Engineer: The target is a Nudix hydrolase domain-containing protein: MQKTESAGGVIINARGEVVVVNQQHDSWSLPKGHIDPGESALEAAKREVAEESGITELEFVRALGSYERYRIGKSGIGEDMSELKEIHMFLFTTDEDTLAPVDPGNPEARWIPIPQVTALLTHPKDREFFESIKDSLK

The starting binder is an antibody Fv: VH: QVQLVQSGAEVKKPGASVKVSCKAFGYTRTGYFIHWVRQAPGQGLEWVGWINMNLGLTNYAQKFQGRVTMTRDTSISTAYMELSRLRSDDTAVYYCARRSGSVNTPSIWGQGTMVTVSS VL: DIQMTQSPSSVSASVGDRVTIACRASESVLDLLNWYQQRPGKAPQLLIYAASNLASGVPSRFSGSGSGTDFTLTINSLQPEDFATYYCQQSYTTPLTFGGGTKLEIK

The two are predicted to dock like this:
């Protein structure tokens, strides 16, 4: 089992919606990915958000903490126990509306109203994380 | 180039309220936060809270919760901080500040507004 | 709230000296630690952001280092205009919190 560090974001627009991304066939998550060598967690979060959603005009609000999960299994089902991720999450606001994902691994992004986000997220730990912070997003 | 200009000094009695303004020049985007930071005479810096200029979202330090209200008027690029039920220990210079560029912390500061609370 | 502890509270030094100021956070702030300079009667000015990045227009004699809980501001070859109070500040989470300040006096 290997342990890796990732970073990502919860991005809120003026309508109270959050970006969620589809990594493969119906594998929905918050935008996040591995932290590159020499990159801070916040820098990685901004980069991954831009790659997966196309949102580049981000206003950093605060850290949301970190959580651990195993990588999602093939086809978005189950867990891949060979990799444990520590995921640092950050809250951003944005004025941008247009989603334009450029990462070939994440072909779709959507704005989802905050109350509906948890039900869309594929991984149980992602759902648990979002539930723990969603009321603080107002 | 962005500049923040604050309203003038205020003298208030205990129990009153004060409303300080912070007008932004040279940049009209409204998606940024305006921070409010105060400094009592001879003391350090204390964060009061922030407001997002576009969304109107606010966050206040716990000690000011219930006494501070931050608002904005995007049509004139102005943020406001109102502090109510003033006490003598609210005497301070109140600064507004915001970030610039890729810097994720306040880097542009207003000139400060002295608020004096005395009987 | 994340407590920020600065040391020393004051320091007296000569022009040309190397001065080091320490800042400790009560819990990890990653690299989201900033340094401000405040000259008497003036608003604070950003010196260092994200632990080690010089803000625009800041002379290269200033440098910052550290991550997690322990951070350092260094002034190489102190100049008369460096007479000021220095504050660290974490931007990891709200409430944003400042250190108590370090007053630098030039002999």
């Amino acid at each position: 089992m290997q342990k890796t560090e990732s970073a990502g974001g919860v991005i809120i627009n003026a309508r109270g919606e959050v970006v969620v991304v589809n990594q493969q066939h119906d594998s929905w998550s918050l935008p996040k990915g591995h932290i590159d060598p020499g990159e801070s967690a916040l820098e990685a979060a901004k980069r991954e958000v831009a790659e997966e959603s196309g949102i580049t005009e981000l206003e950093f609000v605060r850290a949301l903490g970190s959580y651990e999960r195993y990588r999602i299994g093939k086809s978005g089902i189950g867990e891949d126990m060979s990799e444990l991720k520590e995921i640092h999450m950050f809250l951003f606001t944005t004025d941008e509306d247009t989603l334009a994902p450029v990462d070939p691994g994440n072909p779709e992004a959507r704005w989802i109203p905050i109350p509906q986000v948890t039900a869309l997220l594929t991984h149980p730990k992602d759902r648990e994380f979002f539930e723990s912070i969603k009321d603080s997003l107002k | 180039q962005v500049q923040l200009v604050q309203s003038g000094a205020e003298v208030k009695k205990p129990g009153a309220s004060v409303k300080v303004s912070c007008k932004a020049f040279g940049y009209t985007r409204t998606g940024y936060f305006i921070h409010w930071v105060r400094q009592a005479p001879g003391q350090g810096l204390e964060w009061v809270g922030w407001i997002n200029m576009n969304l109107g979202l606010t966050n206040y330090a716990q000690k000011f919760q219930g006494r501070v209200t931050m608002t904005r008027d995007t049509s004139i690029s102005t943020a406001y901080m109102e502090l109510s039920r003033l006490r003598s220990d609210d005497t301070a210079v109140y600064y507004c500040a915001r970030r610039s560029g890729s810097v994720n912390t306040p880097s542009i500061w207003g000139q400060g507004t002295m608020v004096t609370v005395s009987s | 709230d994340i407590q920020m502890t600065q040391s020393p509270s004051s320091v007296s030094a000569s022009v040309g000296d190397r001065v080091t100021i320490a800042c400790r956070a009560s819990e990890s702030v990653l690299d989201l630690l900033n340094w401000y300079q405040q000259r008497p009667g003036k608003a604070p000015q950003l010196l260092i952001y994200a632990a080690s990045n010089l803000a625009s227009g800041v002379p290269s004699r200033f440098s910052g280092s550290g991550s997690g809980t322990d951070f350092t501001l260094t002034i190489n070859s102190l100049q008369p205009e460096d007479f000021a109070t220095y504050y660290c500040q974490q931007s990891y989470t709200t409430p944003l919190t400042f250190g108590g300040g370090t007053k630098l006096e030039i002999k």

Where do they meet?

Analyst: Every structure and outcome here is a computed prediction, with nothing measured in an assay. Numbering runs sequentially along each chain rather than by an antibody scheme, and binder residues are labelled heavy or light.

The site centres on a target strand running from Glu59 through hydrophobic Phe60 and Val61 to Ala63. The heavy chain faces the target's acidic Glu57, Glu59 and Asp95, as well as Lys46. The light chain covers a less polar patch that includes target Leu42, Ala63 and Phe90.

Engineer: What does heavy R99Q do?

Analyst: Heavy Arg99, in CDR-H3, lies against target Glu59, forms a salt bridge with it and hydrogen-bonds to the backbone of target Leu58. With glutamine, predicted binding is much weaker, and no reliable pose emerges. Losing a positive charge beside Glu59 is the likely cause.

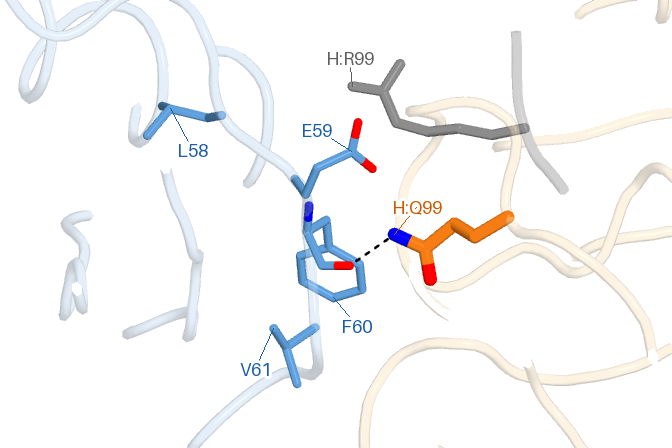
Heavy R99Q near target Leu58 and Glu59, with the old side chain gray, the new one orange and target residues blue. The close-ups each come from a single predicted structure, whose polar contacts are dashed; the text follows the consensus of the predictions, so the two can differ.

Engineer: How about heavy N54R, R99I and N104L with light S91M?

Analyst: Heavy Asn54 hydrogen-bonds to target Asp95, and heavy Arg99 pairs with Glu59. Heavy Asn104 bonds to target Lys46 and rests on Leu42 and Phe60, while light Ser91 grazes Phe60. Predicted binding is far weaker. There is no dependable pose to inspect, but replacing three polar partners at once may be too costly.

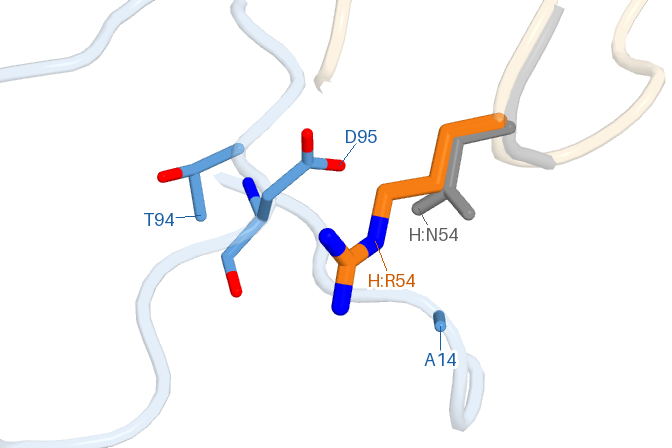
Heavy N54R, overlaid on the earlier pose, near target Thr94 and Asp95.

Engineer: And heavy G31I and L55E with light D31N?

Analyst: Heavy Gly31 brushes target Glu59, Thr93 and Asp95, heavy Leu55 sits against target Ala14 and Thr93, and light Asp31 just reaches target Ser40. This mutant has much weaker predicted binding and no clear placement. Isoleucine may crowd the surface, or glutamate may be repelled by target Asp95.

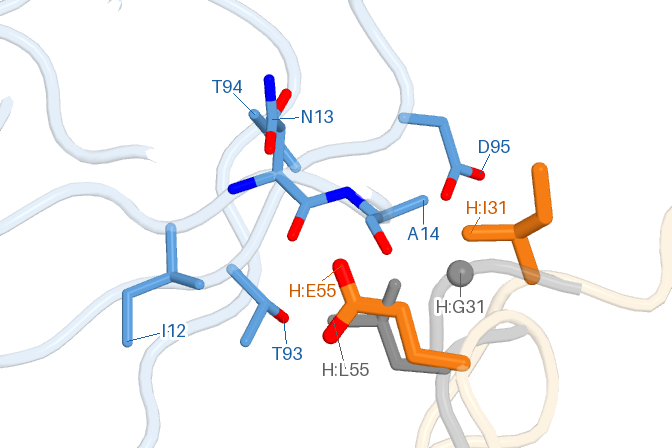
Heavy G31I and L55E, overlaid on the earlier pose, near target Ala14, Thr93 and Asp95.

Engineer: What about heavy T30Y, F33W and R99L?

Analyst: In CDR-H1, heavy Thr30 skims target Asp95 and heavy Phe33 covers target Glu59 and Val61. Heavy Arg99 supplies the salt bridge to Glu59. Predicted binding comes out far weaker, with the pose uncertain. Leucine cannot replace the charge, and two larger side chains may not fit.

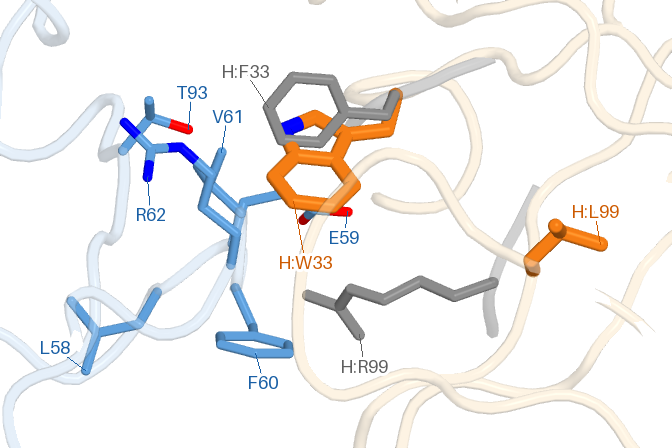
Heavy F33W and R99L, overlaid on the earlier pose, near target Glu59 and Val61.

Engineer: What happens with heavy Y32D and N52Q plus light L30W and Y92L?

Analyst: Heavy Tyr32 lightly touches target Glu59, and heavy Asn52 hydrogen-bonds to target Thr93. Light Leu30 leans on target Phe90, while light Tyr92 lies against target Ala63 and shares a backbone hydrogen bond with it. Predicted binding is much weaker, and the new contacts are unresolved. An aspartate near Glu59 is one suspect, and the bulky tryptophan another.

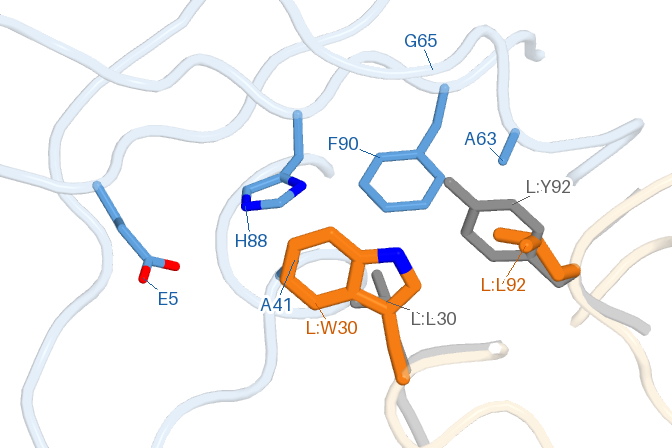
Light Y92L and L30W, overlaid on the earlier pose, near target Ala63 and Phe90.

Engineer: And heavy L57V with light L30K and Y92V?

Analyst: The old residues rest on target Lys138, Phe90 and Ala63, respectively. The result is far weaker predicted binding without a trustworthy pose. The valines may fall short of their partners, and lysine brings charge to a hydrophobic contact.

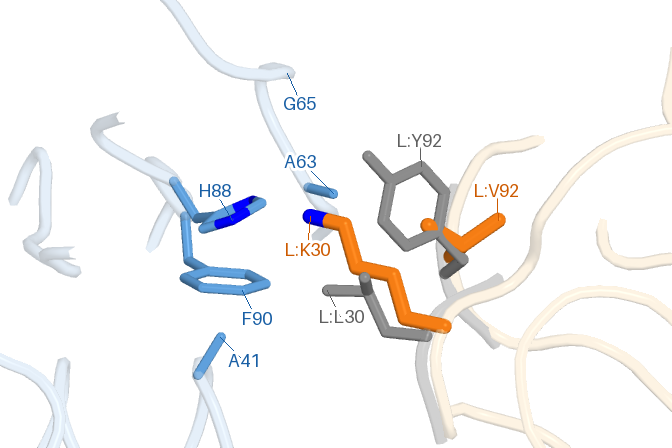
Light L30K and Y92V, overlaid on the earlier pose, near target Ala63 and Phe90.

Engineer: How do heavy N54D, L55H, L57H and R99K fare?

Analyst: The first three positions, in CDR-H2, meet target Asp95, Ala14, Thr93 and Lys138, while heavy Arg99 holds Leu58 and Glu59. Predicted binding is much weaker, and no pose is convincing. Keeping a positive charge at heavy 99 is not enough here. The new aspartate could repel target Asp95, though its effect is not isolated.

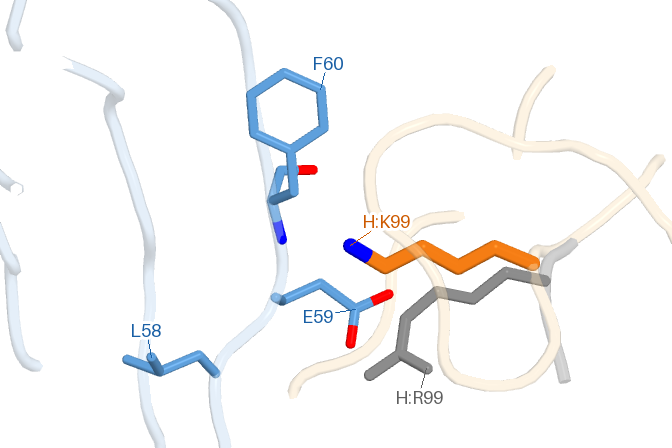
Heavy R99K, overlaid on the earlier pose, near target Leu58 and Glu59.

Engineer: What about heavy F33D and N104D with light Y92D?

Analyst: All three old residues lie along the target strand: heavy Phe33 on Glu59 and Val61, heavy Asn104 on Phe60, and light Tyr92 on Ala63. Predicted binding becomes far weaker, with no settled pose. Three carboxylates probably suit neither the strand's acid nor its hydrophobic side chains.

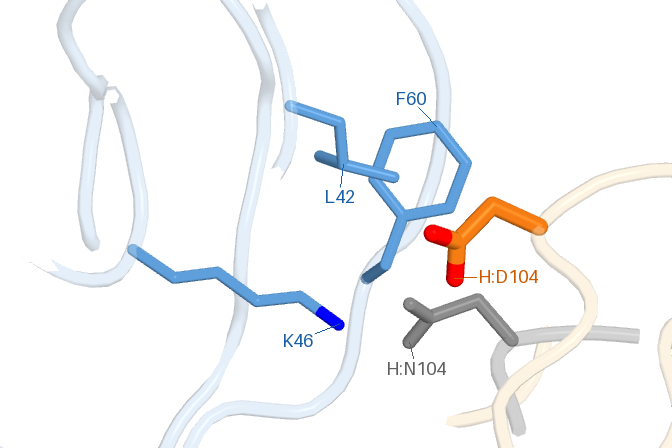
Heavy N104D near target Leu42, Lys46 and Phe60.

Engineer: And heavy R29K and F33I with light Y92K?

Analyst: Heavy Arg29 forms a salt bridge with target Glu57, while heavy Phe33 and light Tyr92 make those same strand contacts. Predicted binding is much weaker, so the starting Fv remains the working design. Without a reliable pose, contacts cannot show which substitution is responsible.

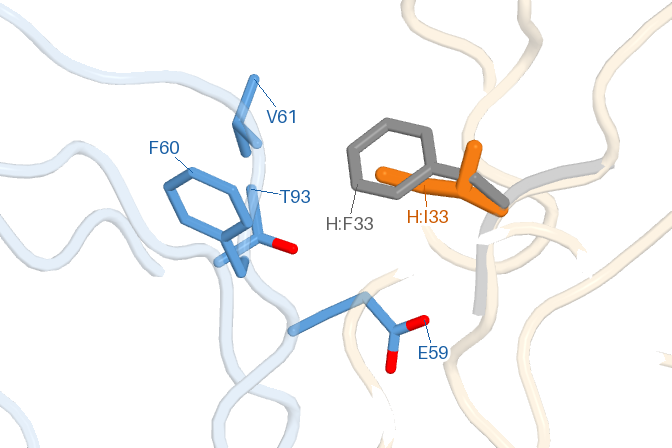
Heavy F33I, overlaid on the earlier pose, near target Glu59 and Val61.

Engineer: What does heavy F33I do alone?

Analyst: It replaces the ring lying on target Glu59 and Val61. Predicted binding is stronger, and this becomes the working design. Heavy Ile33 keeps both contacts and adds a backbone hydrogen bond to Glu59, perhaps because a smaller hydrophobic side chain lets the loop approach. The previous mutant's loss therefore probably involves one or both lysines.

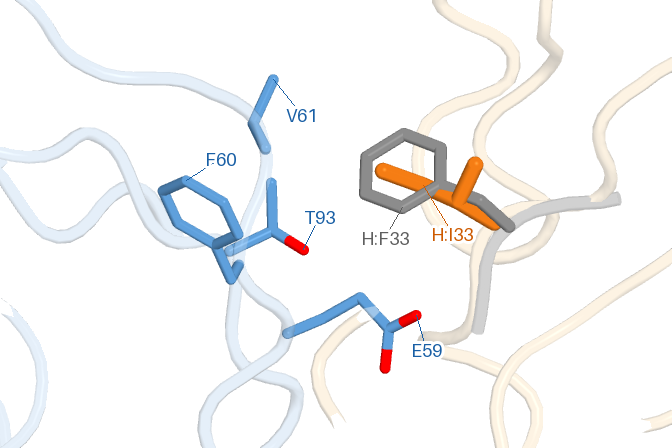
Heavy F33I near target Glu59, Val61 and Thr93.

Engineer: And heavy R99Q on that background?

Analyst: Heavy Arg99 still engages target Glu59 and the Leu58 backbone. Predicted binding is far weaker, with no credible pose, so the arginine stays. Heavy Ile33 apparently cannot make up for the missing charge.

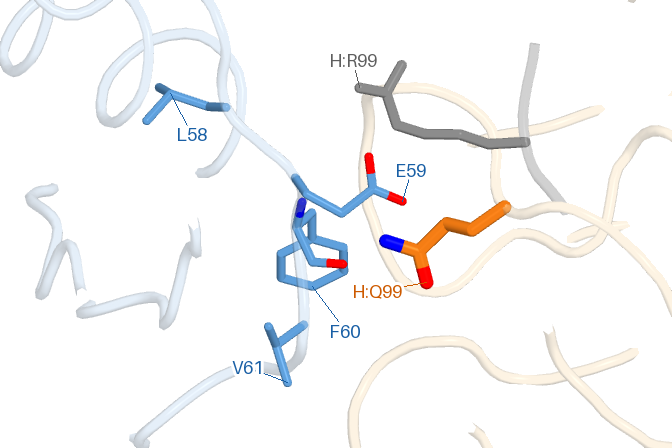
Heavy R99Q, overlaid on the earlier pose, near target Leu58 and Glu59.

Engineer: How about heavy G101R with light T93S and T94Q?

Analyst: Heavy Gly101, in CDR-H3, has no lasting contact. Both light threonines, in CDR-L3, graze target Arg62, and light Thr93 also brushes Ala63. This mutant shows stronger predicted binding, and all three substitutions enter the working design.

Heavy Arg101 forms a salt bridge with target Glu57. Light Gln94 lies against target Arg62 and hydrogen-bonds to the Val61 backbone. Light Ser93 makes no steady contact, and heavy Ile33 loses its packing against Val61. The longer arginine and glutamine plausibly reach partners the old residues cannot, but their contributions cannot be separated.

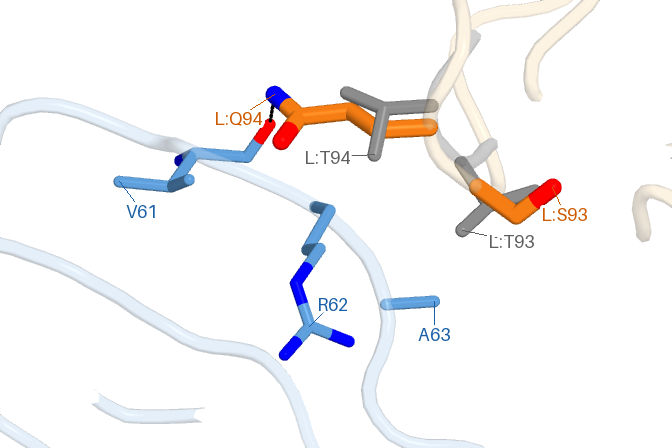
Light T94Q and T93S near target Val61, Arg62 and Ala63.

Engineer: What about heavy Y32S, L57R and R99Q with light A55H?

Analyst: Heavy Tyr32 skims target Glu59, and heavy Leu57 now only grazes target Thr93 and Lys138. Heavy Arg99 pairs with Glu59 but also sits near the like charge of target Lys46. Light Ala55 has no stable contact. Predicted binding is stronger, and all four are carried forward.

Heavy Ser32 makes a backbone hydrogen bond to target Glu59 as heavy Ile33 loses its own. Heavy Arg57 bonds to the target backbone at Leu137 and Lys138, and heavy Gln99 does so at Phe60. Light His55 stays unengaged. Meanwhile, heavy Arg101 gains packing and a salt bridge with target Glu59, plus a backbone hydrogen bond to Lys46.

That handover may explain why glutamine is now tolerated at heavy 99: another arginine serves Glu59, and a repulsion from Lys46 is gone. No single substitution can take the credit.

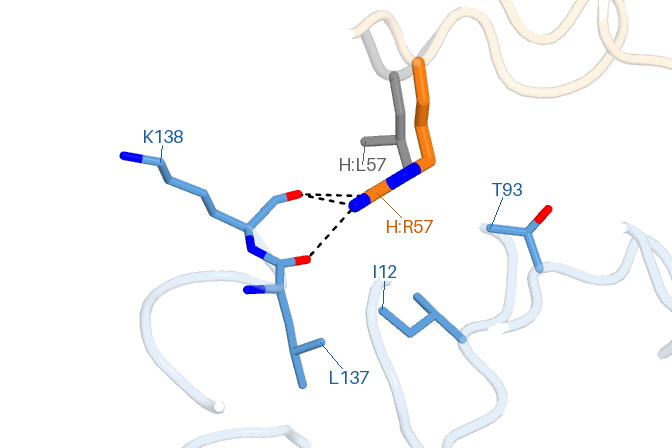
Heavy L57R near target Leu137 and Lys138.

Engineer: And heavy R29S, R57L and S107D with light S91Y?

Analyst: Heavy Arg29 pairs with target Glu57, and heavy Arg57 holds the backbone of target Leu137 and Lys138. Heavy Ser107 has no regular partner, and light Ser91 brushes target Phe60. Predicted binding is about unchanged, so the working design stands.

The salt bridge and those backbone bonds disappear, leaving heavy Leu57 just touching target Thr93, and heavy Asp107 finds no partner. However, light Tyr91 rests on target Phe60, and heavy Arg101 settles against target Glu57 and Leu58. Gains may offset losses, or the lost bonds may matter little.

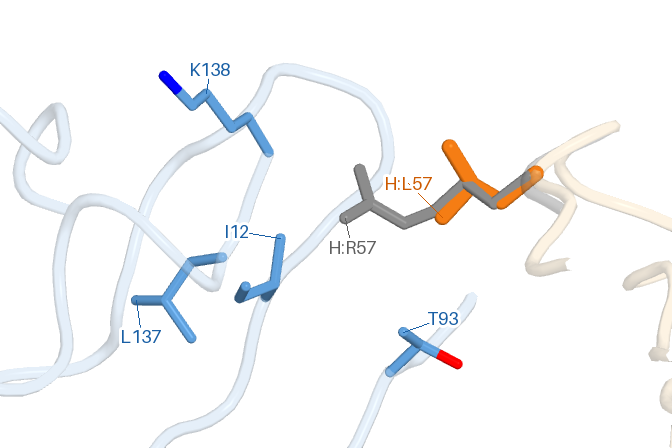
Heavy R57L near target Thr93, Leu137 and Lys138.

Engineer: What does heavy R29S do by itself?

Analyst: It removes one of two arginines paired with target Glu57. Predicted binding stays about the same, and the substitution is not kept. Heavy Ser29 makes no steady contact, while heavy Arg101 again moves against Glu57 and Leu58, which suggests that heavy Arg29 is redundant here.

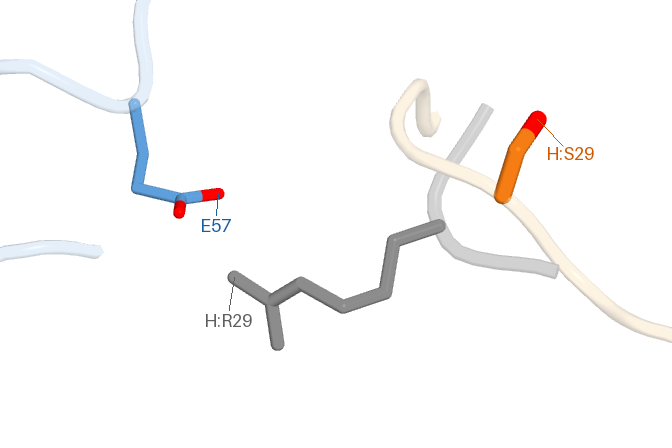
Heavy R29S near target Glu57.

Engineer: And heavy R29S, S32H and R101G with light S91D?

Analyst: Heavy Arg29 pairs with target Glu57, heavy Ser32 bonds to Glu59, and heavy Arg101 bridges both acids and bonds to Lys46. Light Ser91 grazes target Phe60. Predicted binding is much weaker, and the working design is retained.

Heavy His32 and Gly101 preserve the backbone bonds, and heavy Gly31 adds one to target Glu59, but the salt bridges to both acids are gone. Light Asp91 only skims target Phe60 and Arg62. Lost charge pairing is the likeliest cause, although the histidine or aspartate may contribute.

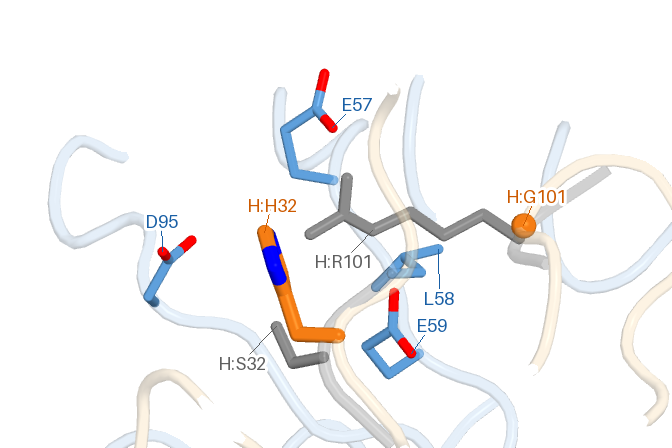
Heavy R101G and S32H near target Glu57 and Glu59.

Engineer: Which design is best overall?

Analyst: The one carrying heavy Y32S, F33I, L57R, R99Q and G101R with light A55H, T93S and T94Q. Its predicted binding is far stronger than the starting Fv's, and its interface is modelled with confidence.

Its sequence is: VH: QVQLVQSGAEVKKPGASVKVSCKAFGYTRTGSIIHWVRQAPGQGLEWVGWINMNLGRTNYAQKFQGRVTMTRDTSISTAYMELSRLRSDDTAVYYCARQSRSVNTPSIWGQGTMVTVSS VL: DIQMTQSPSSVSASVGDRVTIACRASESVLDLLNWYQQRPGKAPQLLIYAASNLHSGVPSRFSGSGSGTDFTLTINSLQPEDFATYYCQQSYSQPLTFGGGTKLEIK

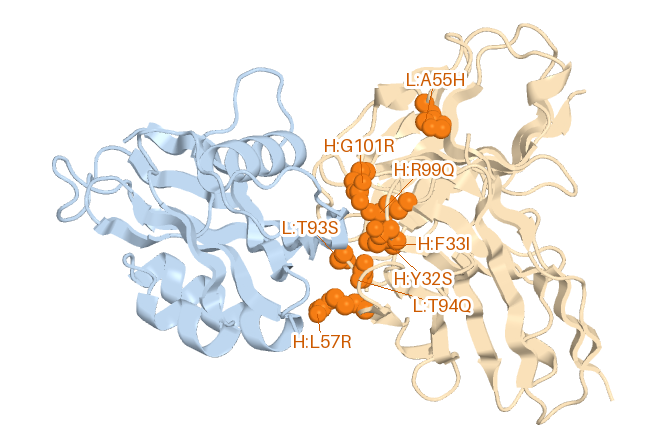
The whole final complex, with the target pale blue, the binder pale orange and side chains that differ from the start as orange spheres.

Engineer: What does this target want from a binder?

Analyst: Above all, the predictions favor an arginine in CDR-H3 paired with target Glu59. From heavy 101 it reaches Glu57 too, and glutamine at heavy 99 is tolerated only in designs that have it. At heavy 33, isoleucine is preferred to phenylalanine, the only gain traced to a single substitution.

They also favor polar side chains that reach the target backbone, such as light Gln94 and heavy Arg57, though these arrive in groups. Heavy Arg29 appears dispensable in the final design, and heavy Arg57 may be replaceable.

The favored designs keep hydrophobic packing from heavy Trp50 and Leu55 and light Leu30, Leu32 and Tyr92, along with hydrogen bonds from heavy Asn52, Asn54 and Asn104, though none of these is varied alone. The predictions argue against leaving target Glu59 without a positive partner and, more tentatively, against adding acids near Glu59 or Asp95 or charges over Ala63 and Phe90.